A minibinder for ribonuclease P protein component 4

The binder covers a stretch of helices, strands and loops on ribonuclease P protein component 4 from the archaeal TACK group, a surface that mixes hydrophobic side chains with positively charged ones. The structures and outcomes described here are computed, not measured, and real binding may differ.

Target: MGFKVKRRRIDKRSVAEELMKLMTLSLNHGGNLKLADRYVELARGLSMKSRVRITKRMKHFICRGCKRVLIPGVTARFRVRTKREKHIAVTCLRCGHIHRRILP

Starting binder, 80 residues: QEYPFNMFERMLALYEVLEAAEIPATMDALTMSVRVPAKKGILVFRVKSNGRFLAFFNGRKIGEYSLDEAKEVARKIKNQ

Structure prediction before any mutation:
Amino acid sequence: MGFKVKRRRIDKRSVAEELMKLMTLSLNHGGNLKLADRYVELARGLSMKSRVRITKRMKHFICRGCKRVLIPGVTARFRVRTKREKHIAVTCLRCGHIHRRILP
Amino acid sequence: QEYPFNMFERMLALYEVLEAAEIPATMDALTMSVRVPAKKGILVFRVKSNGRFLAFFNGRKIGEYSLDEAKEVARKIKNQ
């Protein structure tokens, strides 16, 4: 049984909780977008450093184009299209990137 | 006010159900609400922490509903 301190092991459960807190703070700052963007930037940085992935739940609120937060009705426009296959289109109002996913 | 993450998901779930049922709606994450314009006024759903929706028609509270119930309330008001 070896001593485990080569480099401090990152508690991945704790990091996942912190990522969720940062994303939640970001979404709650629709009235202060500079701060909202800072929180998502911190979340992305923590994810890369710790190698704990930002989950799909959280990624639904991150623009794939500019990497800033998608706050419904503030920084992102949501539209549902029903022709052929139902899908939702989420447009980042910052950079114009459009995200699409199929609705059941 | 600090809303938990799941309330944003819940607001989005209601929005998606309404729009998929061809009931036009808009979201406001600042108030955690979904607005449904109707002929006789504006229906507003506010997400509660328990995942249910508190409904107001023209500013008057009309009830508290599950997601499926909120969809039906919106349908009835749109048809009036």

Every replacement is made in the binder. Each variant is built from and compared with the current lead, initially the starting binder.

Is the effect of F8->Y on affinity positive, negative, or null? F8, in the binder's first helix, rests against target L27 and N28.

Prediction: Negative, so F8 stays. Tyrosine keeps both contacts and adds hydrogen bonds to N28 and to the backbone of both residues. These contacts do not explain the decline, though partly burying a hydroxyl may cost more than its bonds repay.

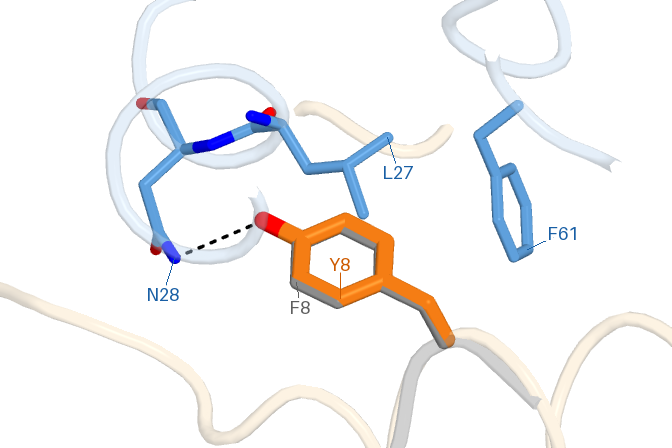
F8->Y beside target L27, N28 and F61, with the old side chain gray, the new one orange and target residues blue. Dashes in these pictures mark polar contacts in a single prediction; the text follows the consensus of the predictions, so the two can differ.

What does E2->Q + A20->W do to affinity for the target? Loop residue E2 touches target N28, and A20, in the first helix, touches target K86.

Prediction: Leaves it about the same, and neither is kept. Q2 still meets N28. W20 lies against target K86 and L103 and makes a backbone hydrogen bond with K86, while binder Y15 gains one to the backbone of target R79. The extra contacts bring no evident net benefit.

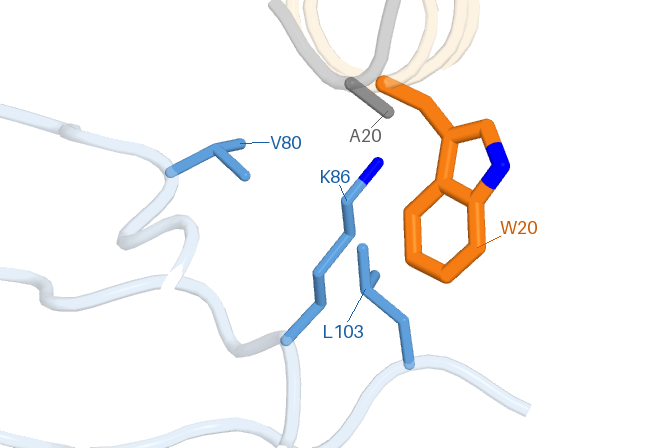
A20->W with target V80, K86 and L103.

Is L12->A + Y15->D likely to make the binder stickier? Both first-helix residues lean on target F78, and Y15 also hydrogen bonds to its backbone.

Prediction: No, likely much less sticky, and the pair is dropped. A12 still reaches F78, but D15 only grazes target F78 and R79. Binder F8 gains target F61, and binder E19 forms a salt bridge with R79. Losing hydrophobic cover over F78, along with the hydrogen bond, probably outweighs these gains, though the two replacements cannot be separated.

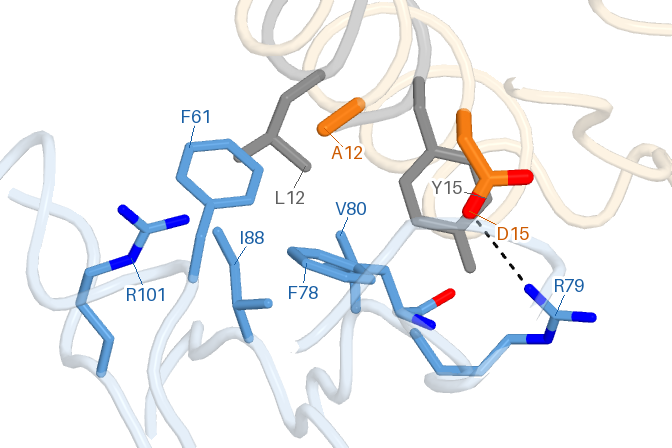
L12->A + Y15->D with target F61, F78, R79 and I88.

How does A20->L alter the way the binder recognises the target? The small alanine reaches only target K86.

Prediction: Recognition improves, and this variant becomes the current lead. L20 nestles among target V80, K86 and L103. Leucine seems to fit this hydrophobic patch well, engaging V80, which neither alanine nor the bulkier tryptophan does.

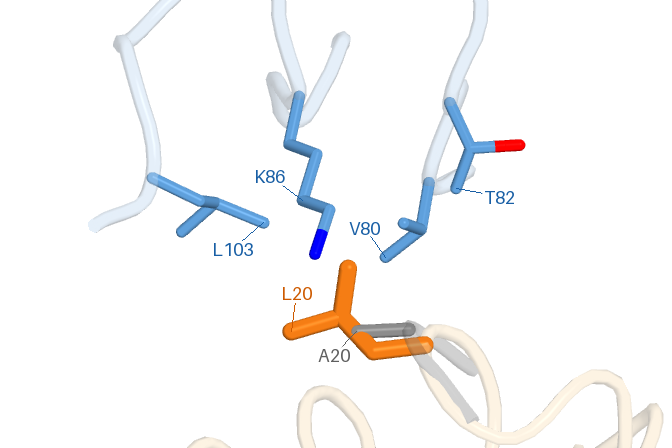
A20->L with target V80, T82, K86 and L103.

Is the effect of F5->W + E19->R positive, negative, or null? In the first helix, F5 sits among target M20, L27, R57, M58 and F61, while E19 touches target V80.

Prediction: Negative, and neither is kept. The binder takes a different pose, with W5 against target H60, F78, I88, R101 and L103, and R19 near the like charge of target R79. Tryptophan may be too large for the original pocket, charge repulsion may interfere, or both.

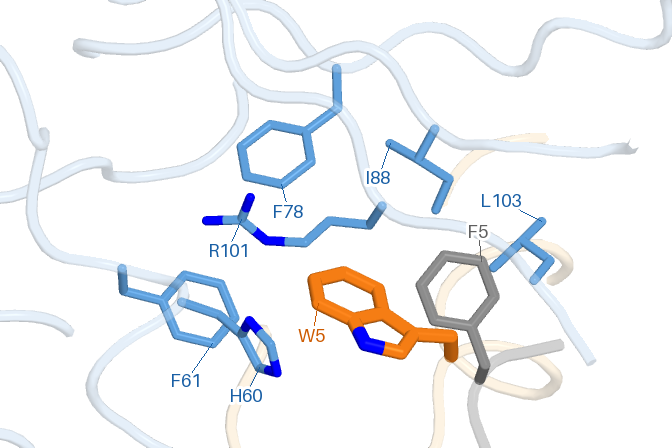
F5->W with target H60, F78, I88, R101 and L103, the old binder laid onto the new pose.

Please excuse the basic question, but what does E16->L do to affinity? E16, in the first helix, contacts target I88 and L103 and forms a salt bridge with target R101.

Prediction: Reduces it sharply, so E16 stays. L16 retains only I88. Binder Y15 trades I88 for hydrogen bonds to the target backbone at R79 and V80, binder L20 loses target K86, and binder Y3 settles against target N28. The likely cause is that leucine cannot pair with the charge of R101.

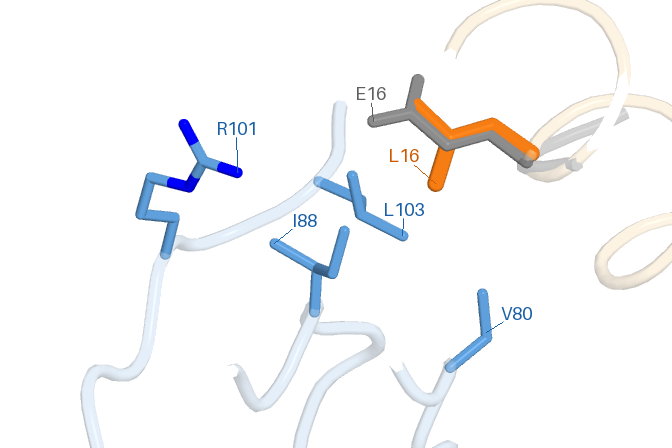
E16->L with target V80, I88, R101 and L103.

Is M27->V likely to make the binder stickier? M27 extends from the binder's first strand to target P72 and F78.

Prediction: No, likely far less sticky, and it is dropped. No reliable bound arrangement emerges, so new contacts cannot be described. Short, branched valine plausibly lacks the reach of methionine.

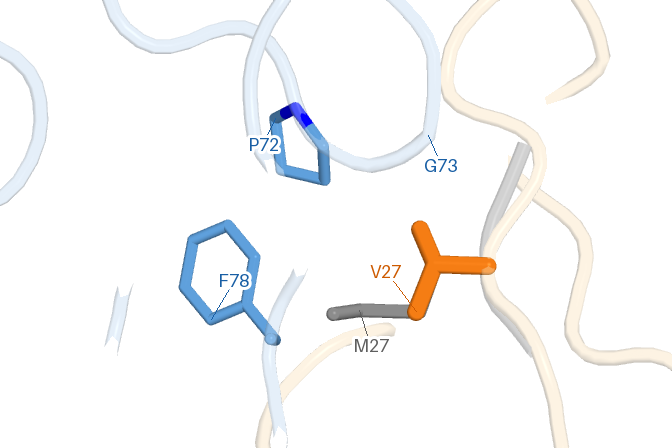
M27->V laid onto the earlier design's pose, with target P72, G73 and F78.

How does E19->D + A29->I alter recognition? E19 touches target V80, while loop residue A29 lies against target P72 and shares a backbone-to-backbone hydrogen bond with it.

Prediction: Recognition worsens greatly, and neither is kept. The binder's placement becomes uncertain. Isoleucine might crowd the close approach of the two backbones, but the shorter aspartate could also contribute.

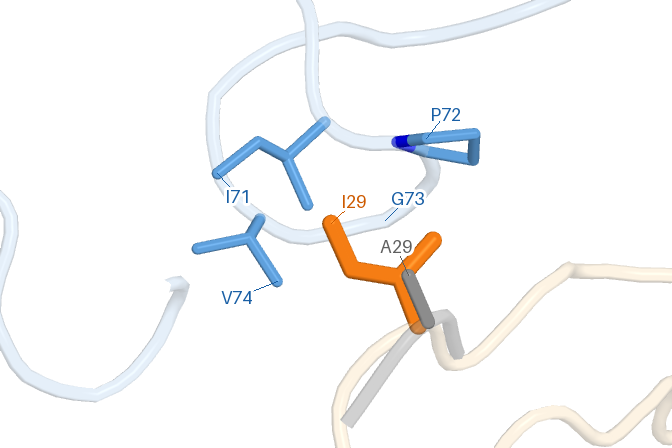
A29->I laid onto the earlier design's pose, with target I71, P72, G73 and V74.

Is the effect of Y3->R on affinity positive, negative, or null? Y3, in the binder's opening loop, makes a backbone hydrogen bond with target N28.

Prediction: Negative, so Y3 stays. R3 keeps the same bond, which leaves the result unexplained by contacts. Extra positive charge may be unwelcome near this basic target.

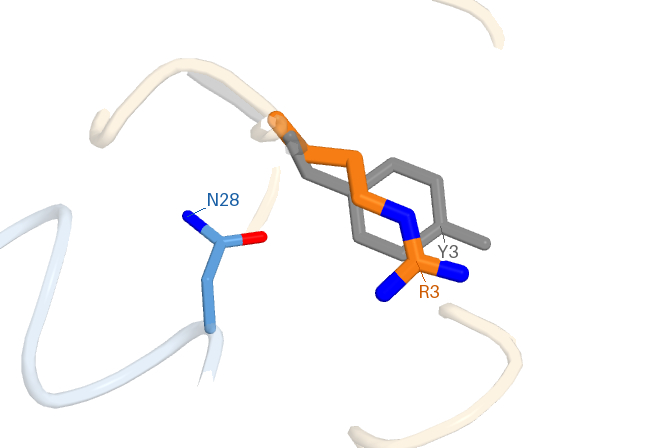
Y3->R with target N28.

What does E16->L + E19->I do to affinity? E16 pairs with target R101 and touches target I88 and L103, while E19 meets target V80.

Prediction: Reduces it greatly, and the pair is dropped. No dependable pose is found. E16->L alone already brings a large predicted loss, so the missing salt bridge may suffice as an explanation, and isoleucine offers no rescue.

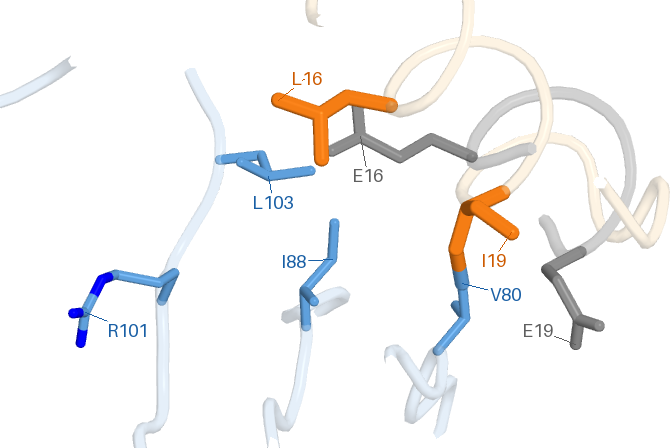
E16->L + E19->I with target V80, I88, R101 and L103.

Is L12->Y + M27->T likely to make the binder stickier? Both residues touch target F78, and M27 also touches target P72.

Prediction: No, likely much less sticky, and neither is kept. Y12 turns to target F61 and P72, T27 hydrogen bonds to the backbone of P72, and both leave F78. Binder M11 loses P72. Binder Y15 moves onto P72, giving up target I88 and its hydrogen bond to F78, while binder E16 shifts against F78. The packing around F78 appears disrupted, and a short residue at 27 is suspect, given the valine result.

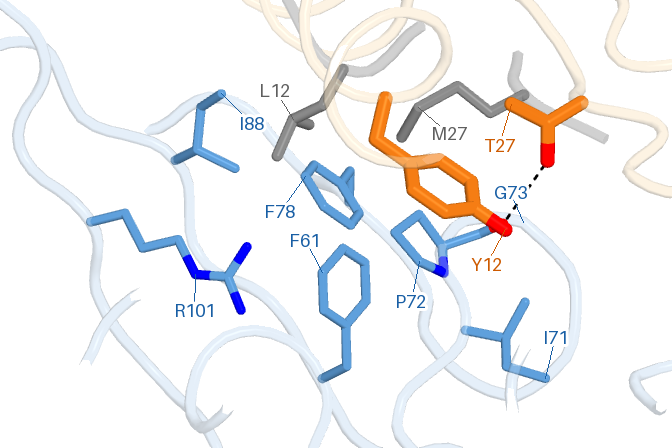
L12->Y + M27->T with target F61, P72, G73 and F78.

How does L12->I + A29->G alter recognition? L12 touches target F78, and A29 both rests on target P72 and bonds to its backbone.

Prediction: Recognition improves, and both replacements join L20 in the current lead. I12 spans target F61, P72 and F78. G29 gives up side-chain packing but keeps the backbone bond. Binder F8 and E9 gain F61, and E9 now also lies against its salt-bridge partner, target R57. The helix seems to seat more snugly, although neither replacement can be credited alone.

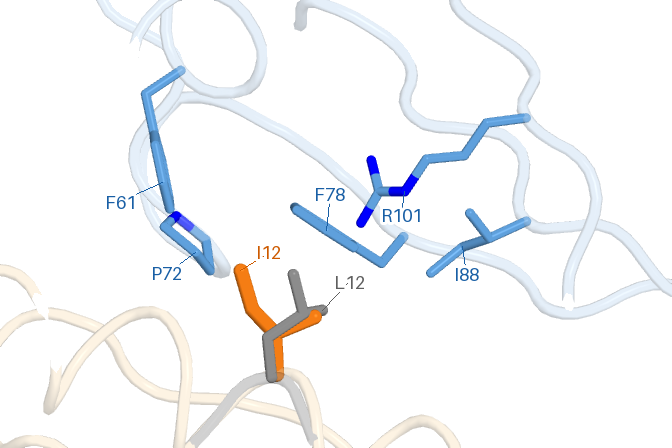
L12->I with target F61, P72 and F78.

Is the effect of E16->W + L30->F positive, negative, or null? E16 sits by target I88 and L103, bridging to target R101, and loop residue L30 touches target G30 and V74.

Prediction: Strongly negative, and the pair is dropped. The modelled complex has no trustworthy pose. Tryptophan, like leucine, cannot form the salt bridge, which probably matters; the part played by F30 is unknown.

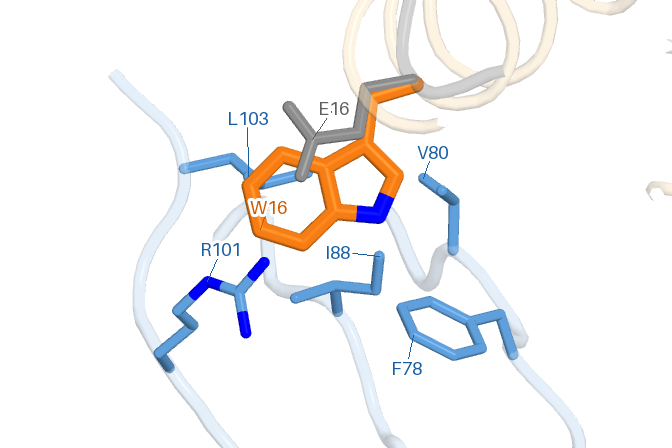
E16->W laid onto the earlier design's pose, with target F78, I88, R101 and L103.

What does F8->V + Y15->L do to affinity? F8 now contacts target L27, N28 and F61. Y15 covers target F78 and I88 and hydrogen bonds to the F78 backbone.

Prediction: Reduces it steeply, so both rings stay. V8 keeps only F61, and L15 scarcely reaches F78. Binder I12 loses target P72 and binder L20 loses target L103, though binder E16 gains target V80. The smaller side chains probably leave gaps, but their separate costs are unclear.

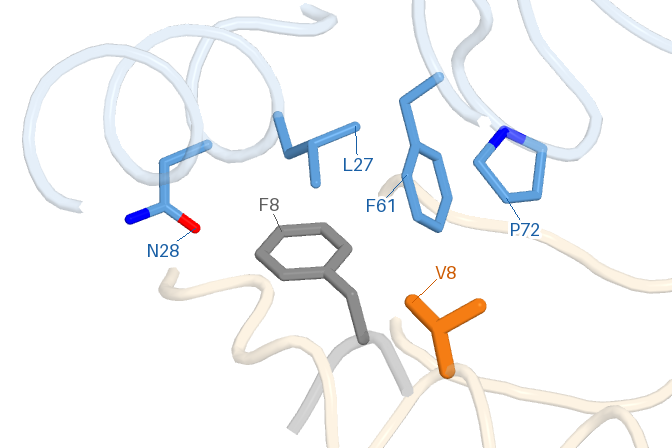
F8->V with target L27, N28, F61 and P72.

Is I12->K likely to make the binder stickier? I12 lies among target F61, P72 and F78.

Prediction: No, likely far less sticky, so I12 stays. No convincing pose results. Burying a charge among these nonpolar rings is presumably costly.

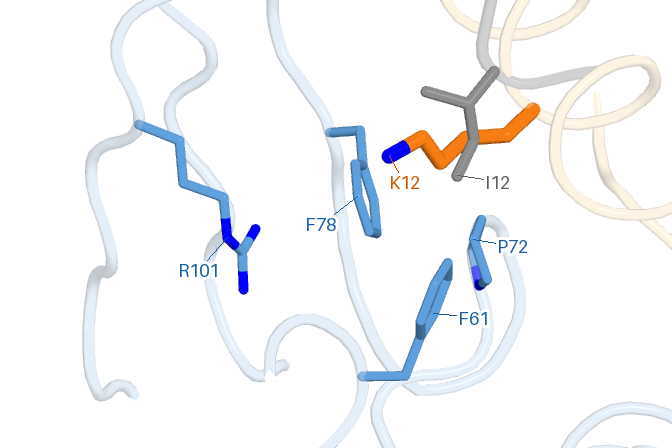
I12->K laid onto the earlier design's pose, with target F61, P72, F78 and R101.

How does F8->W alter recognition? F8 rests against target L27, N28 and F61.

Prediction: Recognition is essentially unchanged, and F8 stays. W8 keeps L27 and N28 but exchanges F61 for target I71 and P72. The site seems to have room for a larger ring, with gains and losses roughly balancing.

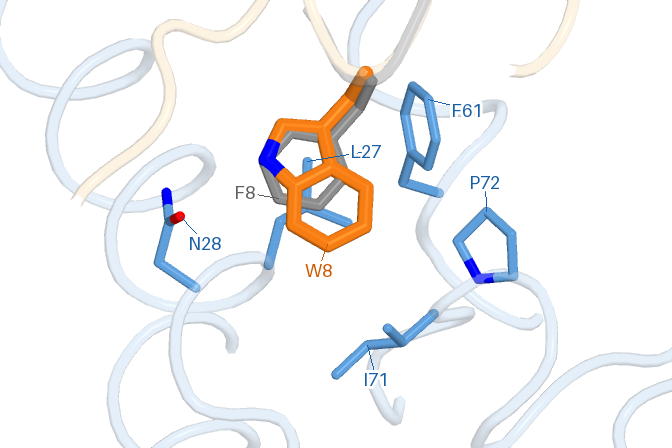
F8->W with target L27, N28, F61, I71 and P72.

Is the effect of F5->E positive, negative, or null? F5 fills the pocket of target M20, L27, R57, M58 and F61.

Prediction: Strongly negative, so F5 stays. E5 touches target M20, T24 and M58 and forms a salt bridge with R57, but misses L27 and F61. Binder F8 loses target N28, and binder E9 loses F61. A charge pair apparently cannot replace a ring in this mostly hydrophobic pocket.

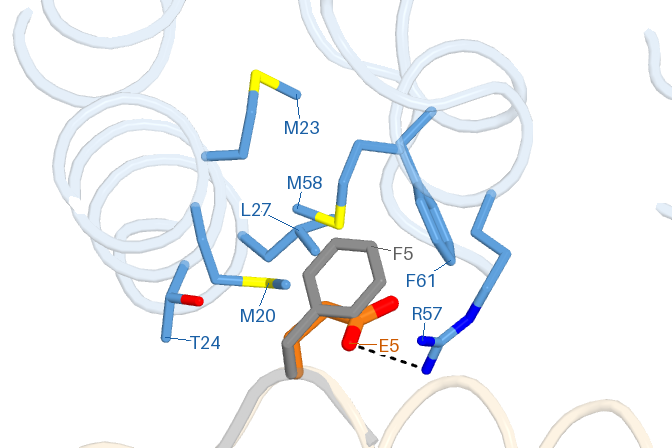
F5->E with target M20, T24, L27, R57, M58 and F61.

The best design overall carries L12->I + A20->L + A29->G. It is predicted to bind better than the starting binder, with a confidently modelled interface.

Final binder: QEYPFNMFERMIALYEVLELAEIPATMDGLTMSVRVPAKKGILVFRVKSNGRFLAFFNGRKIGEYSLDEAKEVARKIKNQ

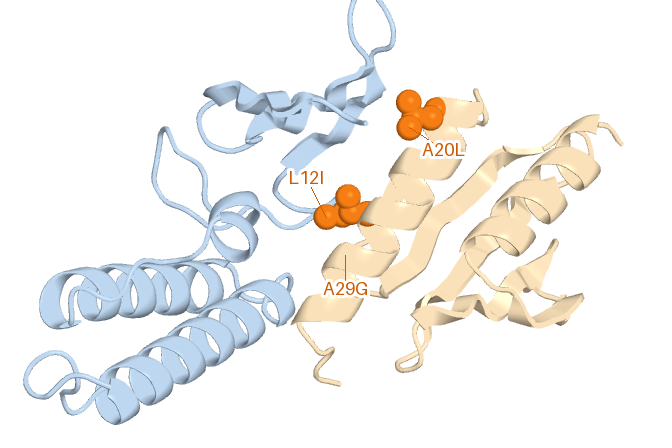
The whole final complex, target pale blue and binder pale orange, with side chains that differ from the start as orange spheres.

What does this target want from a binder? The predictions favor a hydrophobic helix face with well-placed acids. Phenylalanine suits binder position 5, by target L27, M58 and F61, and phenylalanine or tryptophan suits position 8. Binder I12, Y15 and the long M27 surround target F78, while a medium hydrophobic residue at 20 reaches target V80 and L103. Binder E16 pairs with target R101, and binder E9, never varied, pairs with target R57. Glycine or alanine at binder 29 preserves the backbone bond to target P72.

The predictions argue against charges at binder positions 5 and 12, arginine at 3, tyrosine at 8, a short side chain at 27 and removing the acid at 16. Shrinking Y15 and enlarging position 29 also look risky, though both are tested only alongside other replacements. Extra hydrogen bonds or salt bridges do not by themselves improve predicted binding.